# Mutating a nanobody against a DUF1737 protein

The target is a DUF1737 domain-containing protein from Paracoccaceae: MSTLYRFLSEQDTSAFCHKVSKALAQGWTLYGSPTQSFDATYGVMRCGQAVIKEVAADYTPDMKLGEQ

The starting binder is a 125-residue nanobody: EVQLVESGGGLVEAGGSLRLSCVASGLTDDIEALAWFRQVPGQEREFVSHIYLFGGSTYYADSVKGRFTISRDNAKNAMYLQMNELKPDDTAVYYCAARDSDNDDYSGQSYADFWGQGTQVTVSS

Co-folded model of the target and the binder:
Amino acid sequence: MSTLYRFLSEQDTSAFCHKVSKALAQGWTLYGSPTQSFDATYGVMRCGQAVIKEVAADYTPDMKLGEQ
Amino acid sequence: EVQLVESGGGLVEAGGSLRLSCVASGLTDDIEALAWFRQVPGQEREFVSHIYLFGGSTYYADSVKGRFTISRDNAKNAMYLQMNELKPDDTAVYYCAARDSDNDDYSGQSYADFWGQGTQVTVSS
């Protein structure tokens, strides 16, 4: 058993909401409050949301987190 | 399997326009974005633009904002990059790219998981 962690990020548009909603549908759970920050390189706001998932296998660095 | 095929590159004079096309096949529900990158020899591929497949949000590098427009035709599984007011500094190999929703990297070439072969754009002064 292990807990996997992802930090989802996207521009502050509906794309962020879709990204988070897709993760929830795949069994991920929200962890903590969402964030917003200014990306000075591109002049846009970015949103972030941590999500976690309990999996039966041990964590391995050799696979993408969403595939574990 | 995701396959990406670029076309539309060529030689153009400064101030001119080109339209790049990318035909994408094998897109699964796990693909969340399509993107354009470009590469000058001796440098890493640099981000140009992306389009998010759900909601259609677009995003541009500062160097191309206002001159380039990304768009998508869902019926043809095609993505386009309209390049206007071209400058010699836009000379590069342009790559179509696709991002998997399981990808947790957001910077550099690691943004994308699948790449096309590239198409050369040359802007003469």
């Amino acid at each position: 058993m292990s807990t996997l962690y992802r930090f989802l990020s996207e521009q502050d548009t509906s794309a962020f909401c879709h990204k988070v909603s897709k993760a929830l549908a795949q069994g991920w759970t929200l962890y903590g409050s969402p964030t917003q920050s200014f990306d000075a390189t591109y002049g846009v706001m970015r949103c972030g949301q941590a999500v976690i998932k309990e999996v039966a296998a041990d964590y391995t660095p050799d696979m993408k987190l969403g595939e574990q | 399997e995701v396959q990406l095929v670029e076309s539309g590159g060529g030689l153009v004079e400064a101030g001119g326009s080109l339209r790049l096309s990318c035909v994408a096949s094998g897109l699964t529900d796990d693909i969340e974005a399509l993107a354009w990158f470009r590469q000058v020899p001796g440098q890493e591929r640099e981000f140009v633009s992306h389009i998010y497949l759900f909601g259609g949000s677009t995003y541009y590098a500062d160097s191309v904002k206002g001159r380039f427009t990304i768009s998508r035709d869902n019926a043809k599984n095609a993505m386009y990059l309209q390049m206007n007011e071209l400058k010699p500094d836009d000379t590069a190999v342009y790559y179509c790219a696709a991002r998997d929703s399981d990808n947790d990297d957001y910077s550099g070439q690691s943004y994308a998981d699948f790449w096309g072969q590239g198409t050369q754009v040359t802007v003469s002064s």

All structures and binding effects here are computed predictions, and none has been measured at the bench. Numbering runs sequentially along each chain, without an antibody scheme.

The nanobody sets CDR1 and CDR2 against a target helix. Its D30 and E32 form salt bridges with target K22 and K19, while its Y52 and F54 rest on target A15 and H18. Binder F47 and Y59 meet Y42 on a target loop, and in CDR3, D104 and D113 pair with target R6 and K64. Each step mutates the parent sequence, meaning the best design so far.

## 1. Y59L

My read on Y59L is a probable gain in predicted affinity. The CDR2 tyrosine lies against target Q11, Y42 and V44, and in this model leucine keeps only the hydrophobic partners, Y42 and V44. A compact aliphatic side chain may fit that patch more comfortably than a ring with a hydroxyl. Y59L joins the parent sequence.

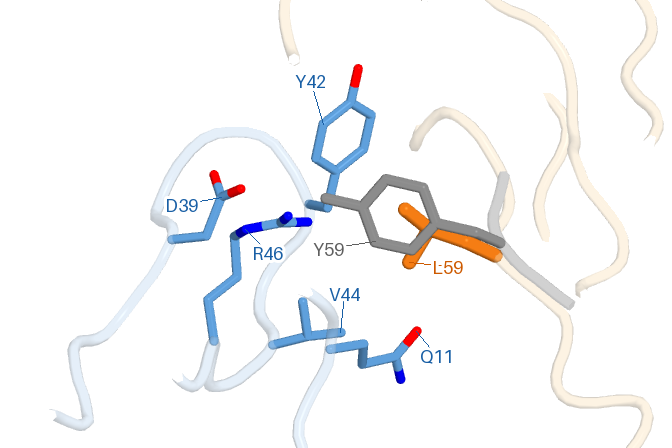
Y59L, with the old side chain in gray, the new one in orange, and target Q11, D39, Y42, V44 and R46 in blue. In every panel, a dashed line is a polar contact in that particular model; the description keeps to bonds found in a majority of the models.

## 2. N103D

When N103D is introduced, the modelled complex is much weaker. The CDR3 asparagine only grazes target R6, whereas aspartate forms a salt bridge with target K64. That contact does not explain the loss, though another acid between binder D102 and D104 may strain the loop. The parent keeps N103.

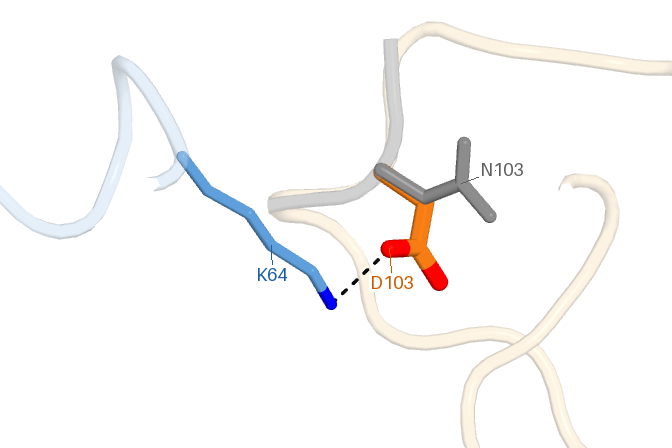
N103D with target K64.

## 3. R99M

The predicted binding call for R99M is a large loss. This CDR3 arginine sits near target K19, so removing its charge might seem to relieve repulsion. With methionine, however, the nanobody cannot be placed reliably on the target, suggesting that arginine contributes something a neutral chain cannot. R99 stays.

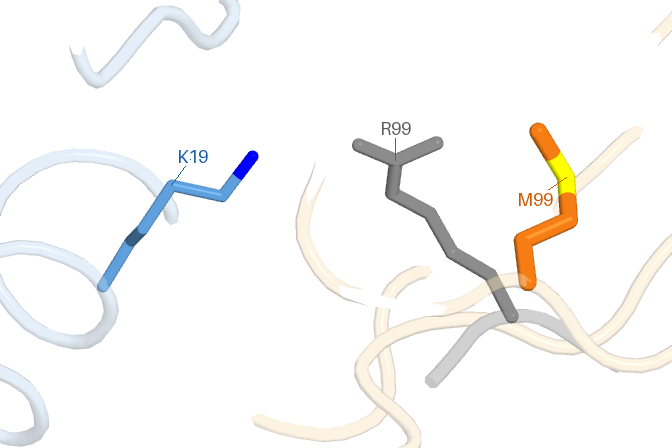
R99M with target K19.

## 4. G55L

I read G55L as a large drop in predicted affinity. The CDR2 glycine just brushes S14 and H18 on the target helix, and the leucine variant has no dependable binding geometry. There may be no room for a side chain, or the loop may need backbone angles that favor glycine. The mutation is dropped.

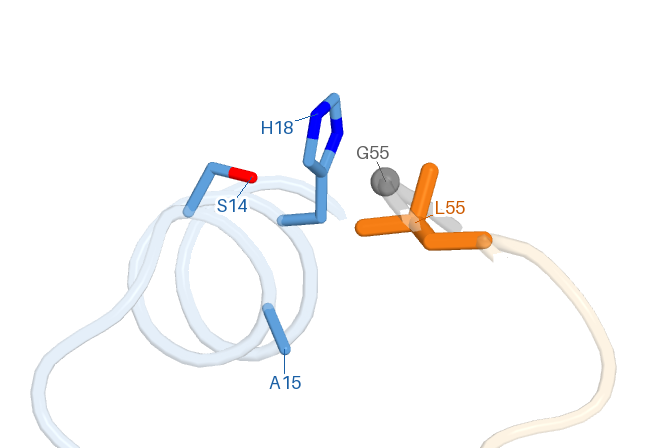
G55L with target S14, A15 and H18.

## 5. D30Q

With D30Q, the modelled complex is about as tight as before. In CDR1, a salt bridge to target K22 gives way to a hydrogen bond to target Q26. Elsewhere, binder D102 gains contact with target K64, and binder S101 loses contact with target K22. These exchanges appear to balance, and the parent is unchanged.

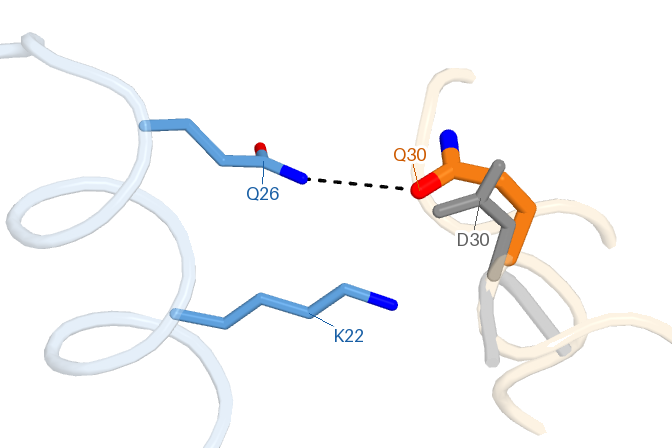
D30Q with target K22 and Q26.

## 6. Y52H

The computed call for Y52H is essentially no change. In the parent, this CDR2 tyrosine lies against target E10, A15 and K19. Histidine keeps E10 and A15 but lets go of K19, so a smaller polar ring seems able to do much the same job. The parent retains tyrosine.

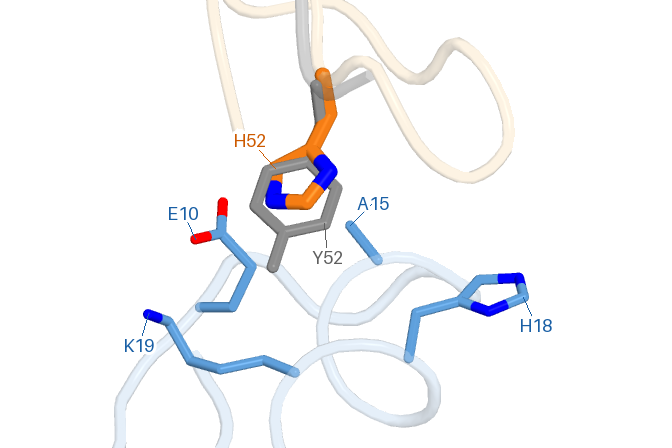
Y52H with target E10, A15, H18 and K19.

## 7. G55N

For G55N, I expect a large loss of affinity. Glycine lightly touches target S14 and H18, while asparagine leaves the nanobody's placement uncertain. A polar residue that often suits turns thus fares as poorly as leucine, which points to a need for glycine's size or flexibility. G55 stays.

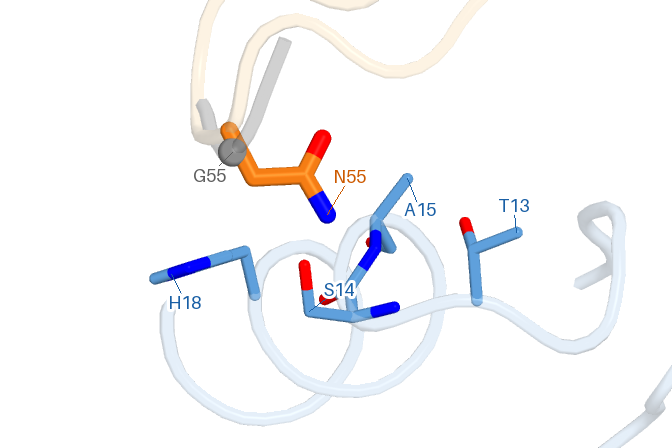
G55N laid onto the earlier design's pose, with target T13, S14, A15 and H18.

## 8. R99Y

When R99Y is introduced, the predicted complex is far weaker. Tyrosine removes the positive charge beside target K19 while offering bulk and a hydroxyl, yet no convincing binding mode emerges. Those features apparently cannot stand in for arginine, which the parent keeps.

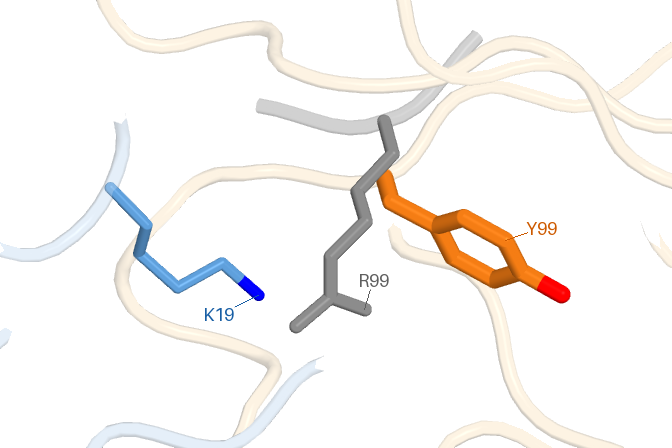
R99Y with target K19.

## 9. D113E

The predicted binding call for D113E is a loss. Glutamate preserves this CDR3 position's salt bridge with target K64 and adds packing against the same lysine. The contacts do not account for the result, although a longer side chain may cost more to hold still. D113 is retained.

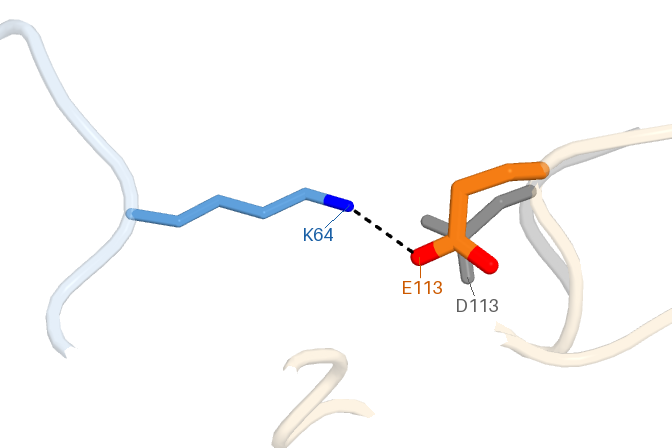
D113E with target K64.

## 10. D100W

My read on D100W is a steep fall in predicted affinity. The CDR3 aspartate makes only glancing contact with target K64, but with tryptophan the model finds no trustworthy arrangement of the complex. I suspect that the aspartate helps shape the loop, or that the large ring will not fit. The mutation is discarded.

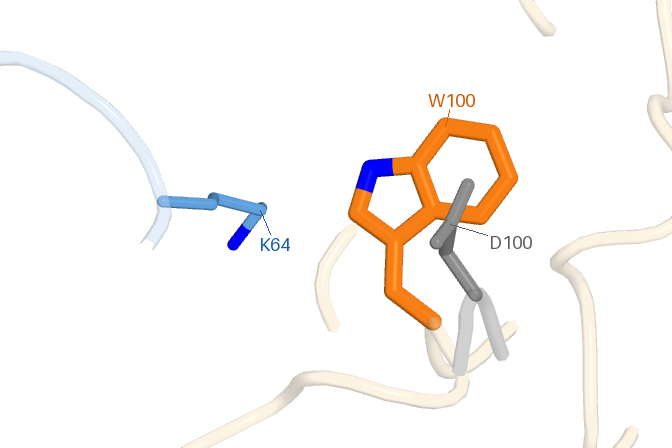
D100W with target K64.

## 11. E32L

With E32L, the modelled complex is tighter. This CDR1 position gives up its salt bridge with target K19, and leucine settles against target E10 and K19, whose side chains have aliphatic stretches beneath their charged tips.

The surrounding hydrogen bonds also shift. Binder H50 gains one to target Q11, and binder Y52 now bonds to target E10 and the Q11 backbone. Those from binder S57 to target T13, binder K65 to the target Y42 backbone, and the binder S101 backbone to target R6 disappear. The benefit may come from this resettling as well as from leucine's own packing. The parent sequence now carries E32L/Y59L.

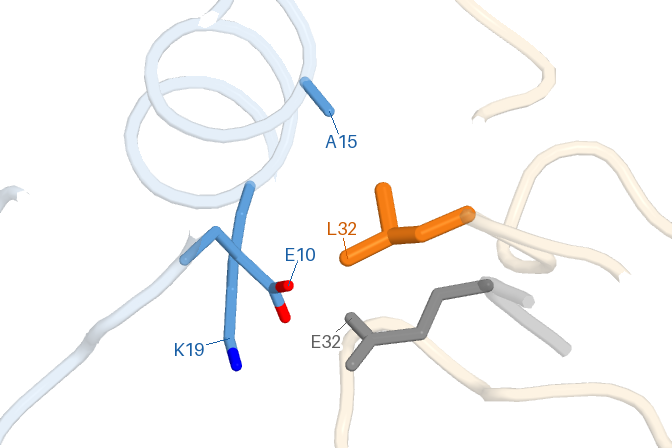
E32L with target E10, A15 and K19.

## 12. D104E

The computed call for D104E is a large loss. The CDR3 aspartate pairs with R6 on a target strand, while glutamate finds no stable partner. Binder D102 takes up a salt bridge with R6 and leaves target G66, and the binder S101 backbone bonds to R6 again. These and other adjustments evidently do not compensate, so side-chain length seems critical here. D104 stays.

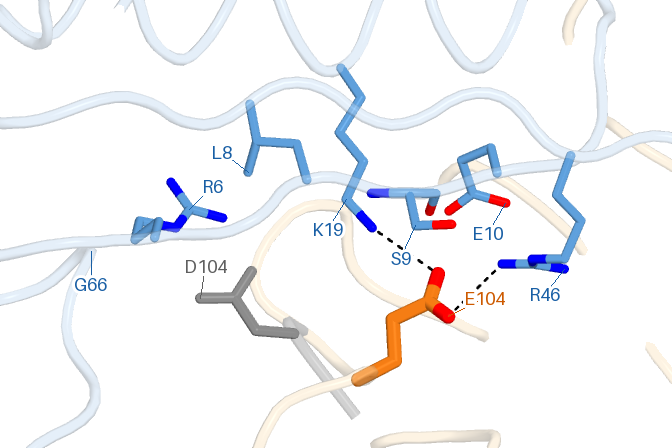
D104E with target residues including R6, K19 and G66.

## 13. R99W

I read R99W as a large loss of predicted affinity. In the current parent, arginine forms a salt bridge with target E10 while remaining near target K19. Tryptophan offers E10 only a hydrogen bond, and new packing elsewhere, such as binder L32 on target A15, does not rescue it. The charge pair probably outweighs the nearby repulsion, and R99 remains.

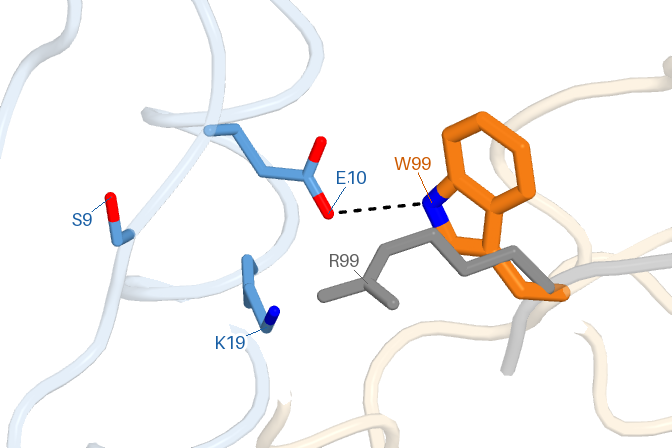
R99W with target S9, E10 and K19.

## 14. Y52T

When Y52T is introduced, the modelled complex is much weaker. The tyrosine now covers target E10, Q11 and A15 and hydrogen-bonds to E10 and the Q11 backbone, whereas threonine merely skims target T13. Histidine was tolerated in an earlier parent, so a ring's reach and flat surface are probably what threonine lacks. Y52 is kept.

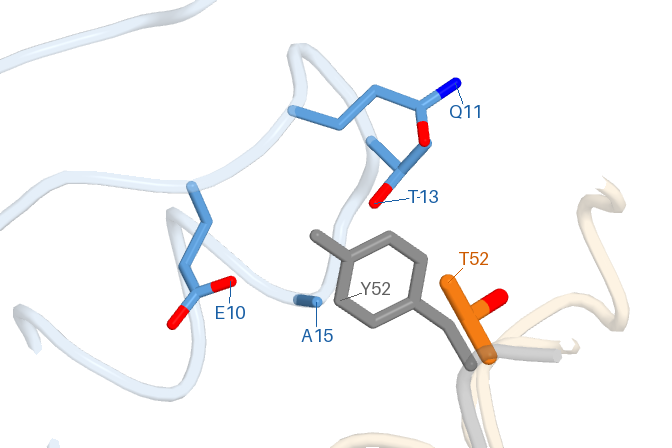
Y52T with target E10, Q11, T13 and A15.

## 15. R99S

The predicted binding call for R99S is a heavy loss. Serine has neither the length nor the charge to reproduce the salt bridge with target E10, and the variant has no well-defined position on the target. Since a small residue also fails, crowding alone is unlikely to explain this site's sensitivity. The parent is unchanged.

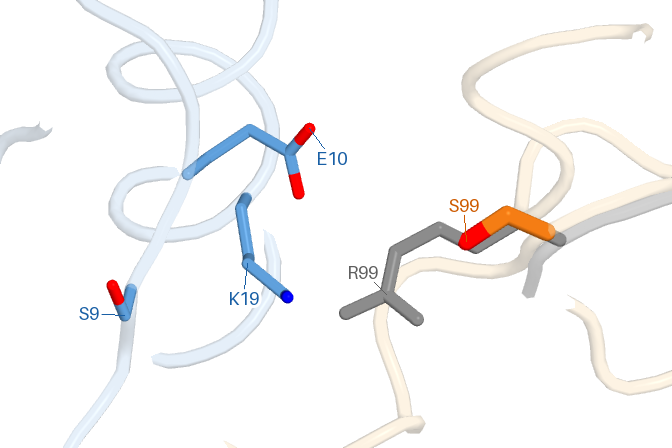
R99S with target S9, E10 and K19.

## 16. D30Y

For D30Y, I expect a gain in affinity. The CDR1 salt bridge with target K22 is replaced by tyrosine packing against that lysine. A ring can lie along lysine's methylene chain, which may be worth more than a charge pair competing with water. The parent sequence becomes D30Y/E32L/Y59L.

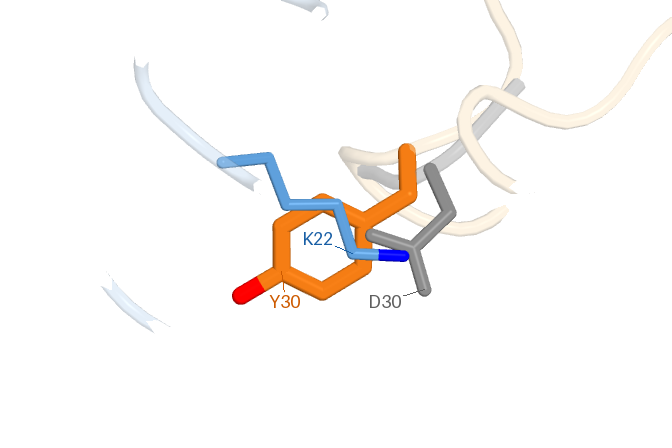
D30Y with target K22.

## 17. D100Y

With D100Y, the predicted complex is far weaker. Aspartate has only marginal contact with target K22, and tyrosine makes no lasting contact at all. Binder D102 loses its salt bridge with K22 and comes near the like-charged target E67, despite added contacts in CDR1. As with tryptophan, a bulky residue here may disturb CDR3. D100 stays.

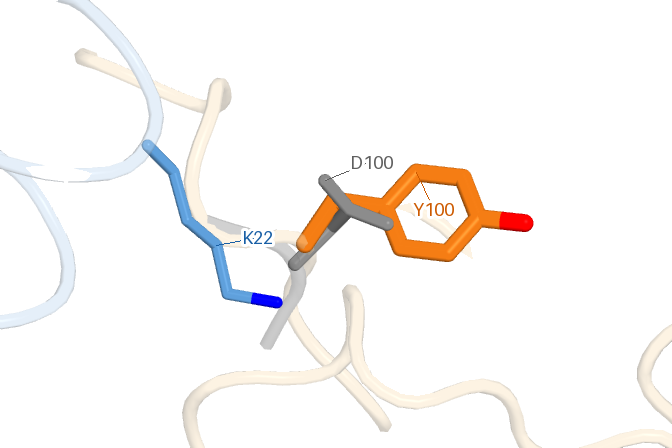
D100Y with target K22.

## 18. Y30S

The computed call for Y30S is no real change. Serine still rests against target K22, so the ring seems dispensable, and the earlier gain may owe more to losing the aspartate. Glutamine brought no gain in an earlier parent, though, so neutrality alone may not suffice. The parent keeps Y30.

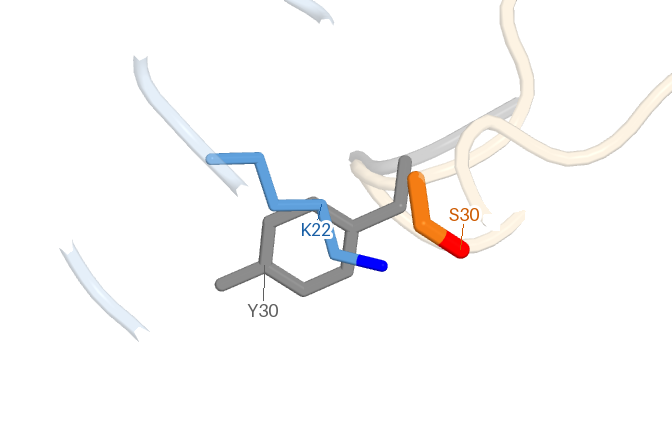
Y30S with target K22.

## 19. R99D

My read on R99D is a large drop in predicted affinity. An acid could in principle attract target K19, but it forfeits the salt bridge with target E10 and may repel that glutamate. The model gives no reliable complex, and the mutation is not carried forward.

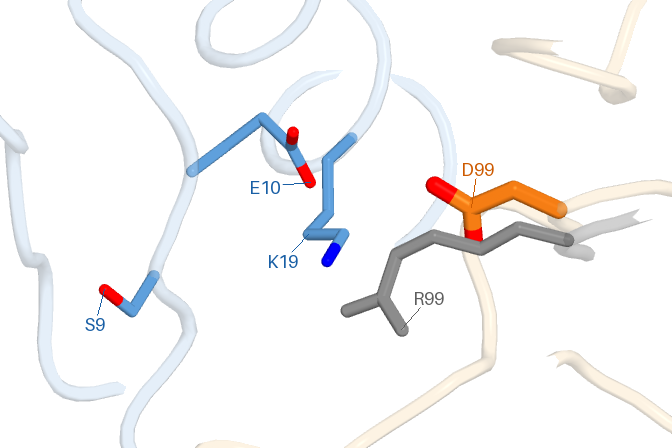
R99D with target S9, E10 and K19.

## The resulting design

The best design carries D30Y/E32L/Y59L and is predicted to bind far better than the start, with a confidently modelled interface. Its sequence is: EVQLVESGGGLVEAGGSLRLSCVASGLTDYILALAWFRQVPGQEREFVSHIYLFGGSTLYADSVKGRFTISRDNAKNAMYLQMNELKPDDTAVYYCAARDSDNDDYSGQSYADFWGQGTQVTVSS

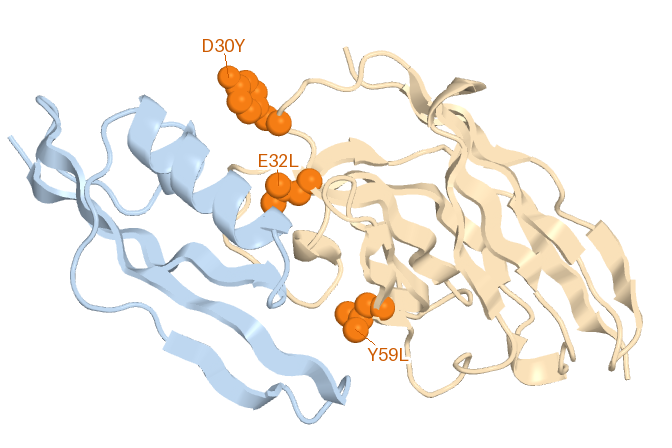
The whole final complex, with the target in pale blue, the binder in pale orange, and the side chains changed by D30Y/E32L/Y59L as orange spheres.

## What this target wants from a binder

Although the target helix presents lysines, the predictions favor uncharged packing from CDR1: leucine at binder position 32 against target E10 and K19, and tyrosine or serine at 30 against target K22. In CDR2 they favor leucine at 59 on target Y42 and V44, and a ring at 52 over target E10 and A15. Binder F47, H50 and F54 also contact the target, but their preferences are untested.

In CDR3, the predictions favor precisely placed charges. Binder R99 pairs with target E10 and outperforms every replacement tried, while binder D104 bridges to target R6 and K19.

The changes to avoid, on these predictions, are lengthening binder D104 or D113, shrinking Y52 to threonine, adding an acid at 103, putting a large aromatic at 100, and replacing G55. Those last three positions hardly touch the target in the parents tested, so sparse contact is no guarantee that a residue is free to change.